# Fitting a nanobody to the strands of a DUF2835 family protein

How can a binder grip a surface that is both greasy and positively charged? The site on this DUF2835 family protein is built mostly from β-strands, where hydrophobic side chains lie among arginines and a lysine. A partner has to cover the nonpolar groups while keeping charges and backbone hydrogen bonds satisfied.

Target sequence: MRDEESICRIIFQINLERQDMENYYAGRLTRFAGLSEDGRRVVLPASAFRPFVTESGVHGRFELVYQLTEKRIVSLRRLAPNSD

The starting binder, a nanobody (VHH): QVQLVESGGGLVQAGGSLRLSCAASGRTSSLSLMGWFRQAPGKEREIVGAIDLLDGSTYYADSVRGRVTISRDYAQNTVYLQMNSLKPEDTAVYYCAARDFFVGTLAEALRYANYWGQGTQVTVSS

Computed backbone of the complex, before any changes:
């Protein structure tokens, strides 16, 4: 029997500031955590956010698509911000 | 890749204590979650507990009802399982497990761990 949750999608918020980025570049911070819109904790390797790093940090609303049983990130992309 | 090596198992009398260790090596900086499972003969593998490697929060299964503590040593990439007030029903092979990322609760996420150790036998005599 295979697990029924092989493909999952979650939308979450990340706001990492200058100090977090200093810790990341120094190697002291290797994982980033966010909160999904339905309140669940999302913990990802910091390297997954490398394409989104700017001088002001990592900010935004993100969509993660992943395979639960294969433990594989399928995609991570930044979404347009909510209007409010 | 990550390798996990358990140690600290053995024979102990009921009521005794034992500390298991799990040393992680390889690309350990990507790990977000570690924990412990056990499997007794003829039974399904069950979670014992888990630790979130980012914030240190823990989860423990009801079956170990306040008798175990999970801790870590950041300098050595090692996670410990302290077991107290051991009972004969705690006899099992104990497995260390780890995961790269997770969403949701520690218990659900560890069920689908990326990496597993070979196991260490714990035997509790009456």
């Amino acid at each position: 029997m295979r697990d029924e949750e092989s493909i999952c999608r979650i939308i979450f918020q990340i706001n990492l500031e200058r100090q977090d980025m200093e810790n990341y570049y120094a190697g002291r911070l290797t994982r980033f955590a966010g909160l999904s819109e339905d309140g669940r904790r999302v913990v990802l390797p910091a390297s997954a956010f490398r394409p989104f790093v700017t001088e002001s940090g990592v900010h935004g609303r993100f969509e993660l698509v992943y395979q639960l049983t294969e433990k594989r990130i399928v995609s991570l992309r930044r979404l347009a911000p909510n209007s409010d | 890749q990550v390798q996990l090596v358990e140690s600290g198992g053995g024979l102990v009398q009921a009521g005794g204590s034992l500390r298991l260790s799990c040393a992680a090596s390889g690309r350990t900086s990507s790990l977000s979650l570690m924990g412990w499972f056990r499997q007794a003969p003829g039974k399904e593998r069950e979670i014992v507990g888990a630790i979130d490697l980012l914030d240190g929060s823990t989860y423990y299964a009801d079956s170990v009802r306040g008798r175990v503590t999970i801790s870590r040593d950041y300098a050595q990439n090692t996670v410990y399982l302290q077991m107290n007030s051991l009972k004969p029903e705690d006899t099992a092979v104990y497995y260390c497990a780890a995961r790269d990322f997770f969403v949701g609760t520690l218990a659900e996420a560890l069920r689908y761990a990326n990496y597993w150790g070979q196991g260490t036998q714990v035997t509790v005599s009456s």

Residues are numbered sequentially along each chain, without an antibody numbering scheme. However plausible they look, all structures and binding effects here are computed predictions, not measurements.

At the start, the binder's CDR1 loop lies by target Thr30 and Arg31, and Asp52 and Asp55 in its CDR2 form salt bridges with target Arg41. CDR3 pairs its backbone with the strand carrying target Arg41 and Val43, and also reaches target Lys71. Each trial alters the working design, meaning the best so far, and is compared with it.

## CDR3 beside target Lys71 and Arg41

Q: Trial 1 puts leucine in place of Ala113 in the binder's CDR3. If I am deciding whether to order it, should I expect better or worse binding?

A: Worse; predicted binding drops. Ala113 hydrogen-bonds to target Lys71 through its backbone, and with leucine the complex cannot be modelled reliably. The larger side chain may crowd the loop out of position. Alanine stays.

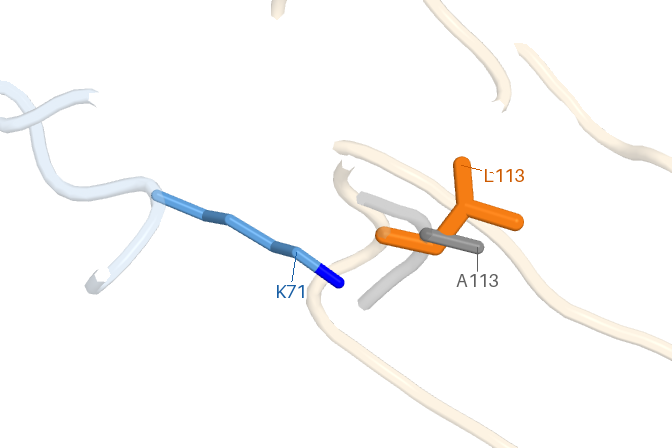
Leucine in place of binder Ala113 near target Lys71, with the old side chain gray, the new one orange and target residues blue. These views use one predicted model apiece and draw its polar contacts as dashes; the description keeps to bonds found in a majority of the models.

Q: Trial 2 puts glutamine in place of Gly104 in the binder's CDR3. True or false: predicted binding changes very little.

A: False; predicted binding deteriorates sharply. Gly104 makes a backbone-to-backbone hydrogen bond with target Arg41, while the variant finds no convincing way to dock. Glycine fits tight spaces and adopts backbone angles that other residues resist, and either property could matter here. The change is dropped.

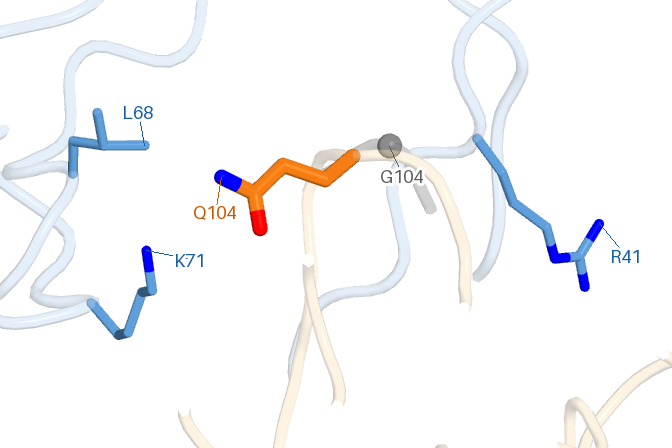
Glutamine in place of binder Gly104, with target Arg41, Leu68 and Lys71.

Q: Trial 3 puts asparagine in place of Tyr112 in the binder's CDR3. What is the net effect on binding?

A: Essentially none is predicted. Tyrosine rests against target Leu68, Thr69 and Lys71, with a backbone hydrogen bond to the lysine. Asparagine keeps only the packing against Lys71, which binder Arg99 now also touches. The aromatic ring seems dispensable, but with nothing gained the working design keeps it.

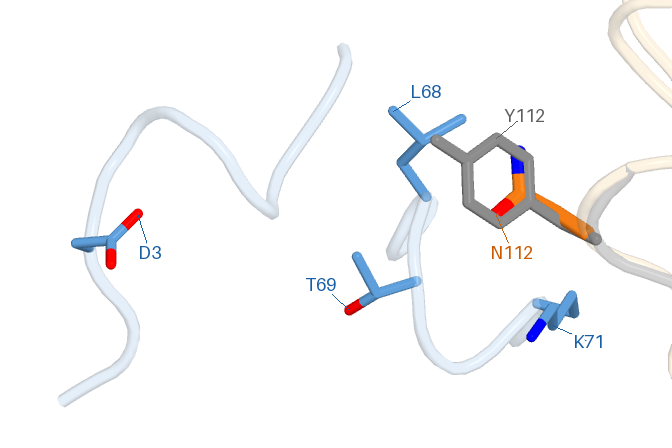
Asparagine in place of binder Tyr112, with target Leu68, Thr69 and Lys71.

Q: Trial 4 puts aspartate in place of the binder's Gly104. How does this change affinity?

A: It probably lowers it, according to the prediction. An acid might seem a natural neighbour for target Arg41, yet the glycine's backbone pairing gives way to an uncertain pose. As glutamine also loses, the likely trouble is having a side chain here at all. Glycine remains.

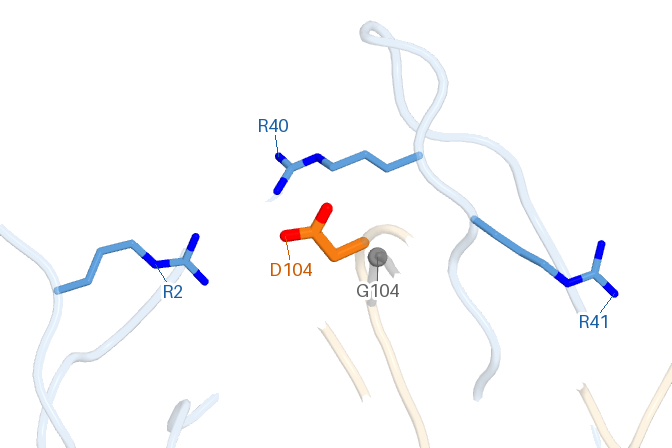
Aspartate in place of binder Gly104, with target Arg2, Arg40 and Arg41.

## CDR2 and CDR3 across the charged strands

Q: Trial 5 puts alanine in place of Ser57 in the binder's CDR2 and aspartate in place of Asn114 in its CDR3. Would binding suffer?

A: No, it is predicted to improve. Asn114 merely lies against target Lys71, whereas aspartate forms a salt bridge with it. Ser57 has no lasting contact, and alanine only grazes target Arg41. Binder Phe101 also moves from target Tyr66, Lys71 and Arg72 onto Val43 and Pro45. The charge pair is an attractive explanation, but this trial cannot separate the changes. Both enter the working design.

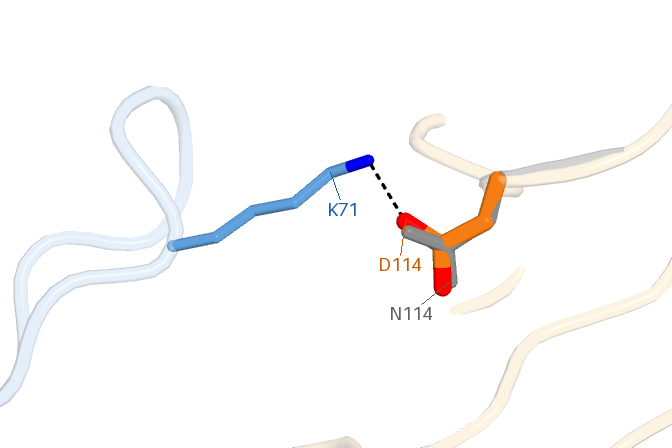
Aspartate in place of binder Asn114 beside target Lys71, with the old binder laid onto the new pose.

Q: Trial 6 puts glutamine in place of Asp55 in the binder's CDR2 and tryptophan in place of Arg99 in its CDR3. Should I expect this variant to bind better or worse?

A: Much worse; predicted binding drops steeply. Asp55 forms a salt bridge with target Arg41, and Arg99 hydrogen-bonds to target Tyr66 and leans on Lys71. The variant has no dependable pose. The lost negative charge, the bulky indole or both could be responsible. Neither change is kept.

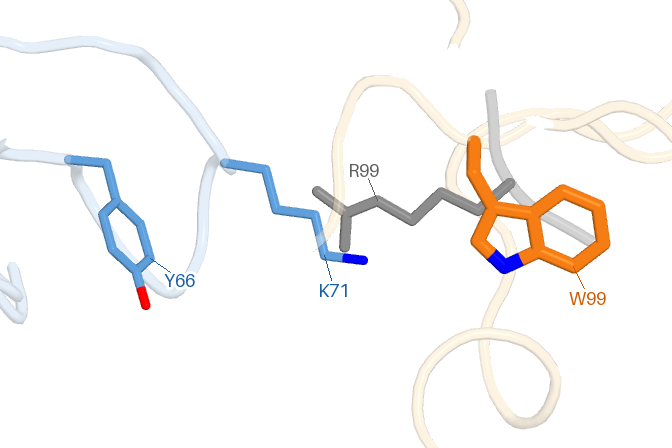
Tryptophan in place of binder Arg99, with target Tyr66 and Lys71.

Q: Trial 7 puts glutamate in place of Asp100 and glycine in place of Glu108, both in the binder's CDR3. True or false: predicted binding hardly moves.

A: False; predicted binding deteriorates. Glu108 has a salt bridge with target Arg40, which glycine cannot replace. Asp100 has no regular partner, and glutamate just brushes target Arg31. Binder Tyr112 gains contact with target Leu68 and binder Ala113 a backbone hydrogen bond to Lys71, apparently too little to compensate. The missing bridge is a plausible cause, though it is not tested alone. Both changes are dropped.

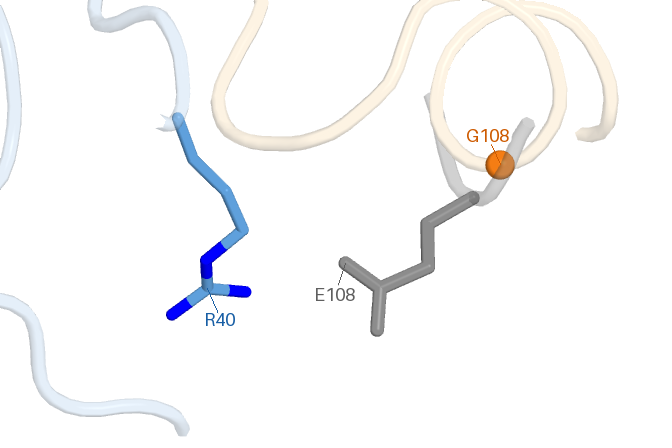
Glycine in place of binder Glu108, with target Arg40.

Q: Trial 8 puts alanine in place of Phe102 in the binder's CDR3. What is the net effect?

A: A large net loss in predicted binding. Phe102 lies over target Arg41 and Val43 and pairs its backbone with Val43. Alanine could in principle make the same hydrogen bond, yet no credible complex emerges. This suggests that the ring's cover over the strand helps hold the pairing in place. Phenylalanine stays.

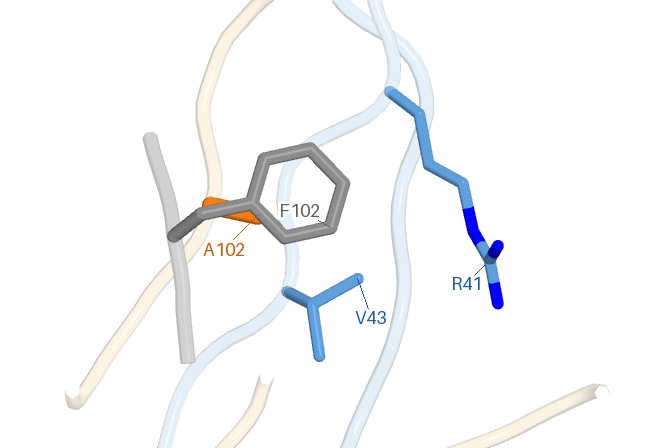
Alanine in place of binder Phe102, with target Arg41 and Val43.

Q: Trial 9 puts serine in place of Ala57 in the binder's CDR2 and serine in place of Asp100 in its CDR3. What happens to affinity?

A: It is predicted to fall a long way. Position 57 loses its faint touch on target Arg41, and Ser100 gains an equally faint one on target Pro45. Binder Phe101 swings from target Val43 and Pro45 back to Tyr66 and Lys71. The direct contacts hardly explain so large a loss; altered loop shape or the removal of an acid near a basic surface might. The working design is unchanged.

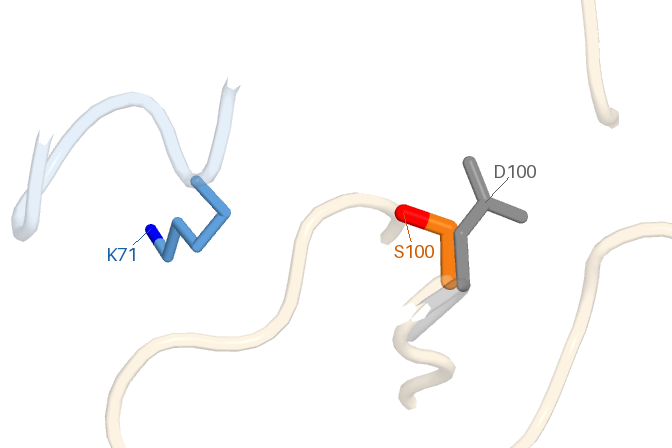
Serine in place of binder Asp100, with target Lys71 and the old binder laid onto the new pose.

## CDR1 and CDR2 around target Arg31

Q: Trial 10 puts tryptophan in place of Leu54 in the binder's CDR2. Would binding suffer?

A: No, it is expected to hold steady. Leucine touches target Arg31 and Val43, while tryptophan touches only Arg31. There seems to be room for a large ring but no reward for it, so leucine is retained.

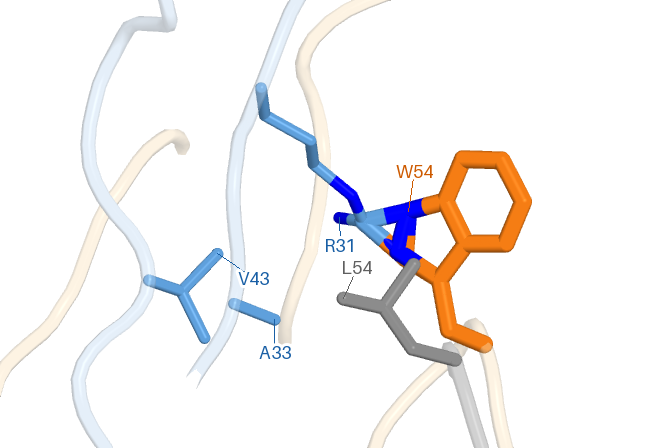
Tryptophan in place of binder Leu54, with target Arg31, Ala33 and Val43.

Q: Trial 11 puts aspartate in place of Leu31 in the binder's CDR1. If I order it, should I expect better or worse binding?

A: Far worse; predicted binding drops heavily. Leu31 hydrogen-bonds to target Arg31 through its backbone, and the variant cannot be placed with any certainty despite the complementary charge. Perhaps the leucine side chain supports the shape of CDR1 in a way that a small acid cannot. The change is dropped.

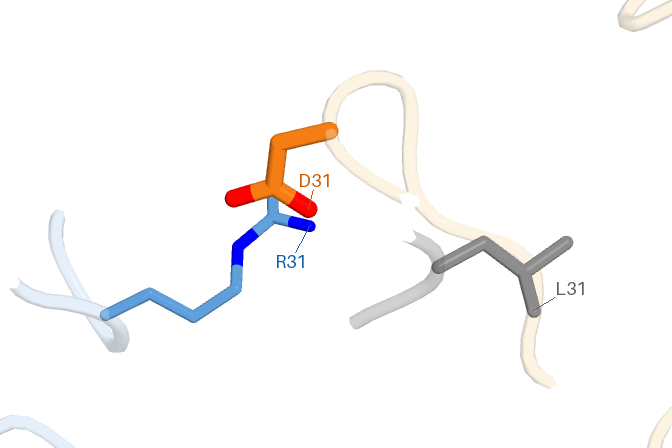
Aspartate in place of binder Leu31 near target Arg31, with the variant laid onto the earlier design's pose.

Q: Trial 12 puts tyrosine in place of Ser30 in the binder's CDR1. True or false: predicted binding changes very little.

A: True, in the model. Serine makes glancing contact with target Arg31, whereas tyrosine settles against target Thr30. Binder Ala113 also gains a backbone hydrogen bond to target Lys71. The added contacts bring no clear benefit, and serine stays.

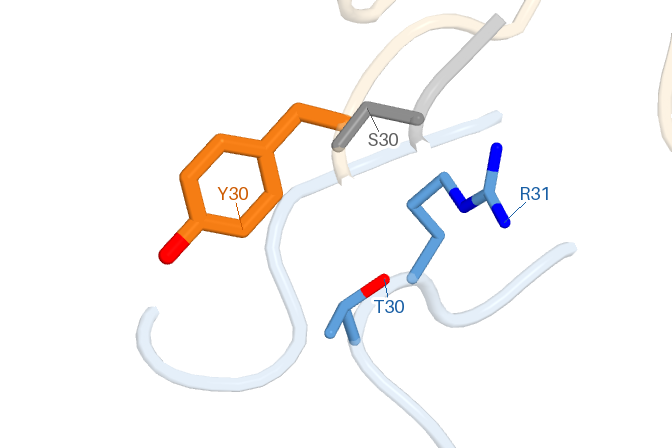
Tyrosine in place of binder Ser30, with target Thr30 and Arg31.

## Around target Lys71 and the Arg41–Val43 strand

Q: Trial 13 puts glutamine in place of Arg99 in the binder's CDR3. What is the net effect on binding?

A: A predicted net gain. Glutamine gives up arginine's hydrogen bond to target Tyr66 but still lies against target Lys71. Removing a positive charge beside that lysine may be worth more than the bond. Tryptophan is neutral too, but is much bulkier and comes with a second change in trial 6. Gln99 joins the working design.

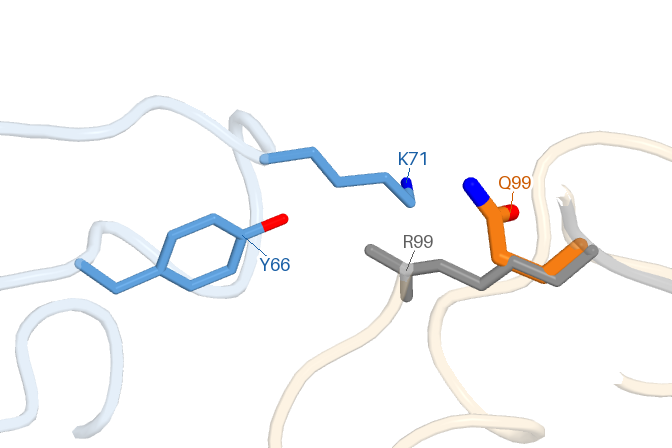
Glutamine in place of binder Arg99, with target Tyr66 and Lys71.

Q: Trial 14 puts arginine in place of Leu54 in the binder's CDR2. How does this change affinity?

A: The prediction is that it rises. Arginine keeps leucine's contact with target Val43 but brings a positive charge close to target Arg41, which would normally be unfavorable. Elsewhere, binder Tyr112 picks up contact with target Leu68. These contacts do not really explain the gain, although binder Asp52 and Asp55 may soften the repulsion. Arg54 is carried forward.

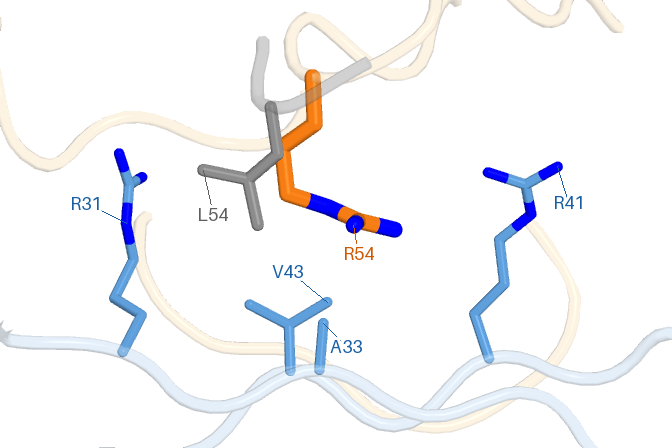
Arginine in place of binder Leu54, with target Arg31, Ala33, Arg41 and Val43.

Q: Trial 15 puts arginine in place of Phe102 and asparagine in place of Gly104 in the binder's CDR3. Would binding suffer?

A: Yes, predicted binding suffers badly. The original residues pair with the backbone of target Val43 and Arg41, and the phenyl ring covers both. The variant yields no trustworthy pose. Blame cannot be divided, but the result agrees with the earlier losses at each position. Neither change is kept.

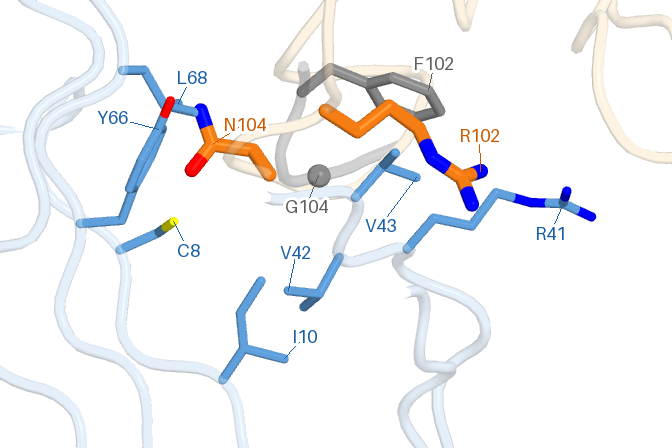
Arginine in place of binder Phe102 and asparagine in place of Gly104, with target Arg41, Val42 and Val43 among others, and the variant laid onto the earlier design's pose.

Q: Trial 16 puts asparagine in place of Asp114 in the binder's CDR3. Should I expect better or worse binding from it?

A: Worse; predicted binding drops. Asparagine still touches target Lys71, but a hydrogen bond replaces the salt bridge. Binder Val103 shifts from target Leu64 to Val42, and binder Glu108 gains a bridge to target Arg40, without making up the loss. Because this reverses one change from trial 5 on its own, it supports a real contribution from the negative charge. Aspartate stays.

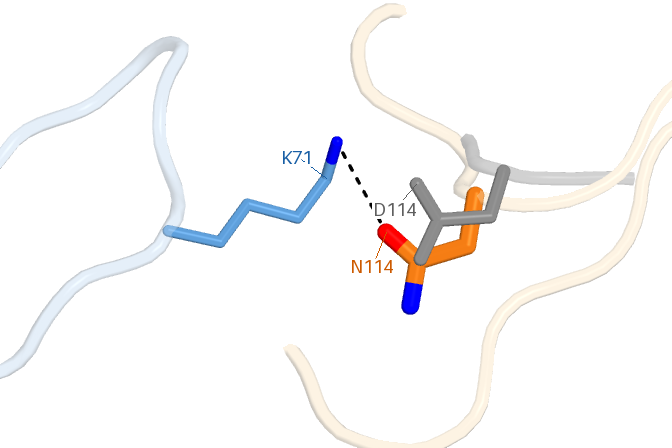
Asparagine in place of binder Asp114, with target Lys71.

## The whole interface

The best design overall comes from trial 14. It has arginine in place of Leu54, alanine in place of Ser57, glutamine in place of Arg99 and aspartate in place of Asn114. Its interface is modelled with confidence, and it is predicted to bind far better than the starting nanobody.

Final sequence: QVQLVESGGGLVQAGGSLRLSCAASGRTSSLSLMGWFRQAPGKEREIVGAIDLRDGATYYADSVRGRVTISRDYAQNTVYLQMNSLKPEDTAVYYCAAQDFFVGTLAEALRYADYWGQGTQVTVSS

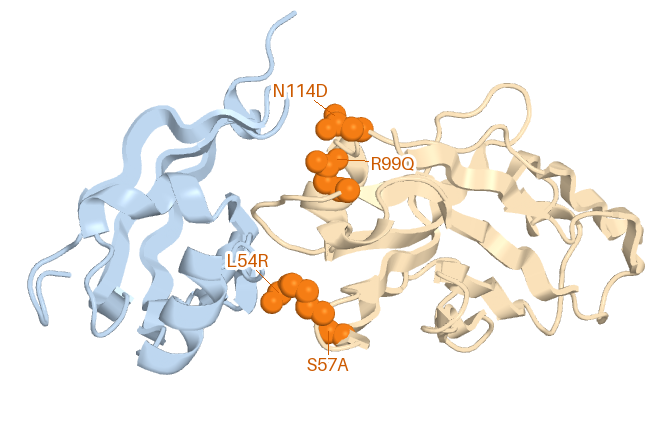
The whole final complex, with the target pale blue, the binder pale orange and the side chains that differ from the start as orange spheres.

The predictions favor a CDR3 that pairs with the target's Arg41–Val43 strand, using a large hydrophobic ring at binder position 102 and glycine at 104. Alongside, binder Phe101 covers target Val43, Leu44 and Pro45, and binder Val103 meets target Ile10, Leu64 and Tyr66, though neither binder residue is varied here.

Near target Lys71, the predictions favor an acid at binder position 114, neutral glutamine at 99 and small alanine at 113. Binder Asp52 and Asp55 pair with target Arg41, and leucine is preferred to aspartate at binder position 31. Arg54 is favored for reasons that remain unclear, and paired changes give tentative support to keeping Ala57, Asp100 and Glu108.

Aromatic rings at binder positions 30, 54 and 112 offer little predicted advantage. The changes to avoid are adding a side chain at 104, stripping the ring from 102, enlarging 113, and introducing an acid merely because a target arginine is nearby.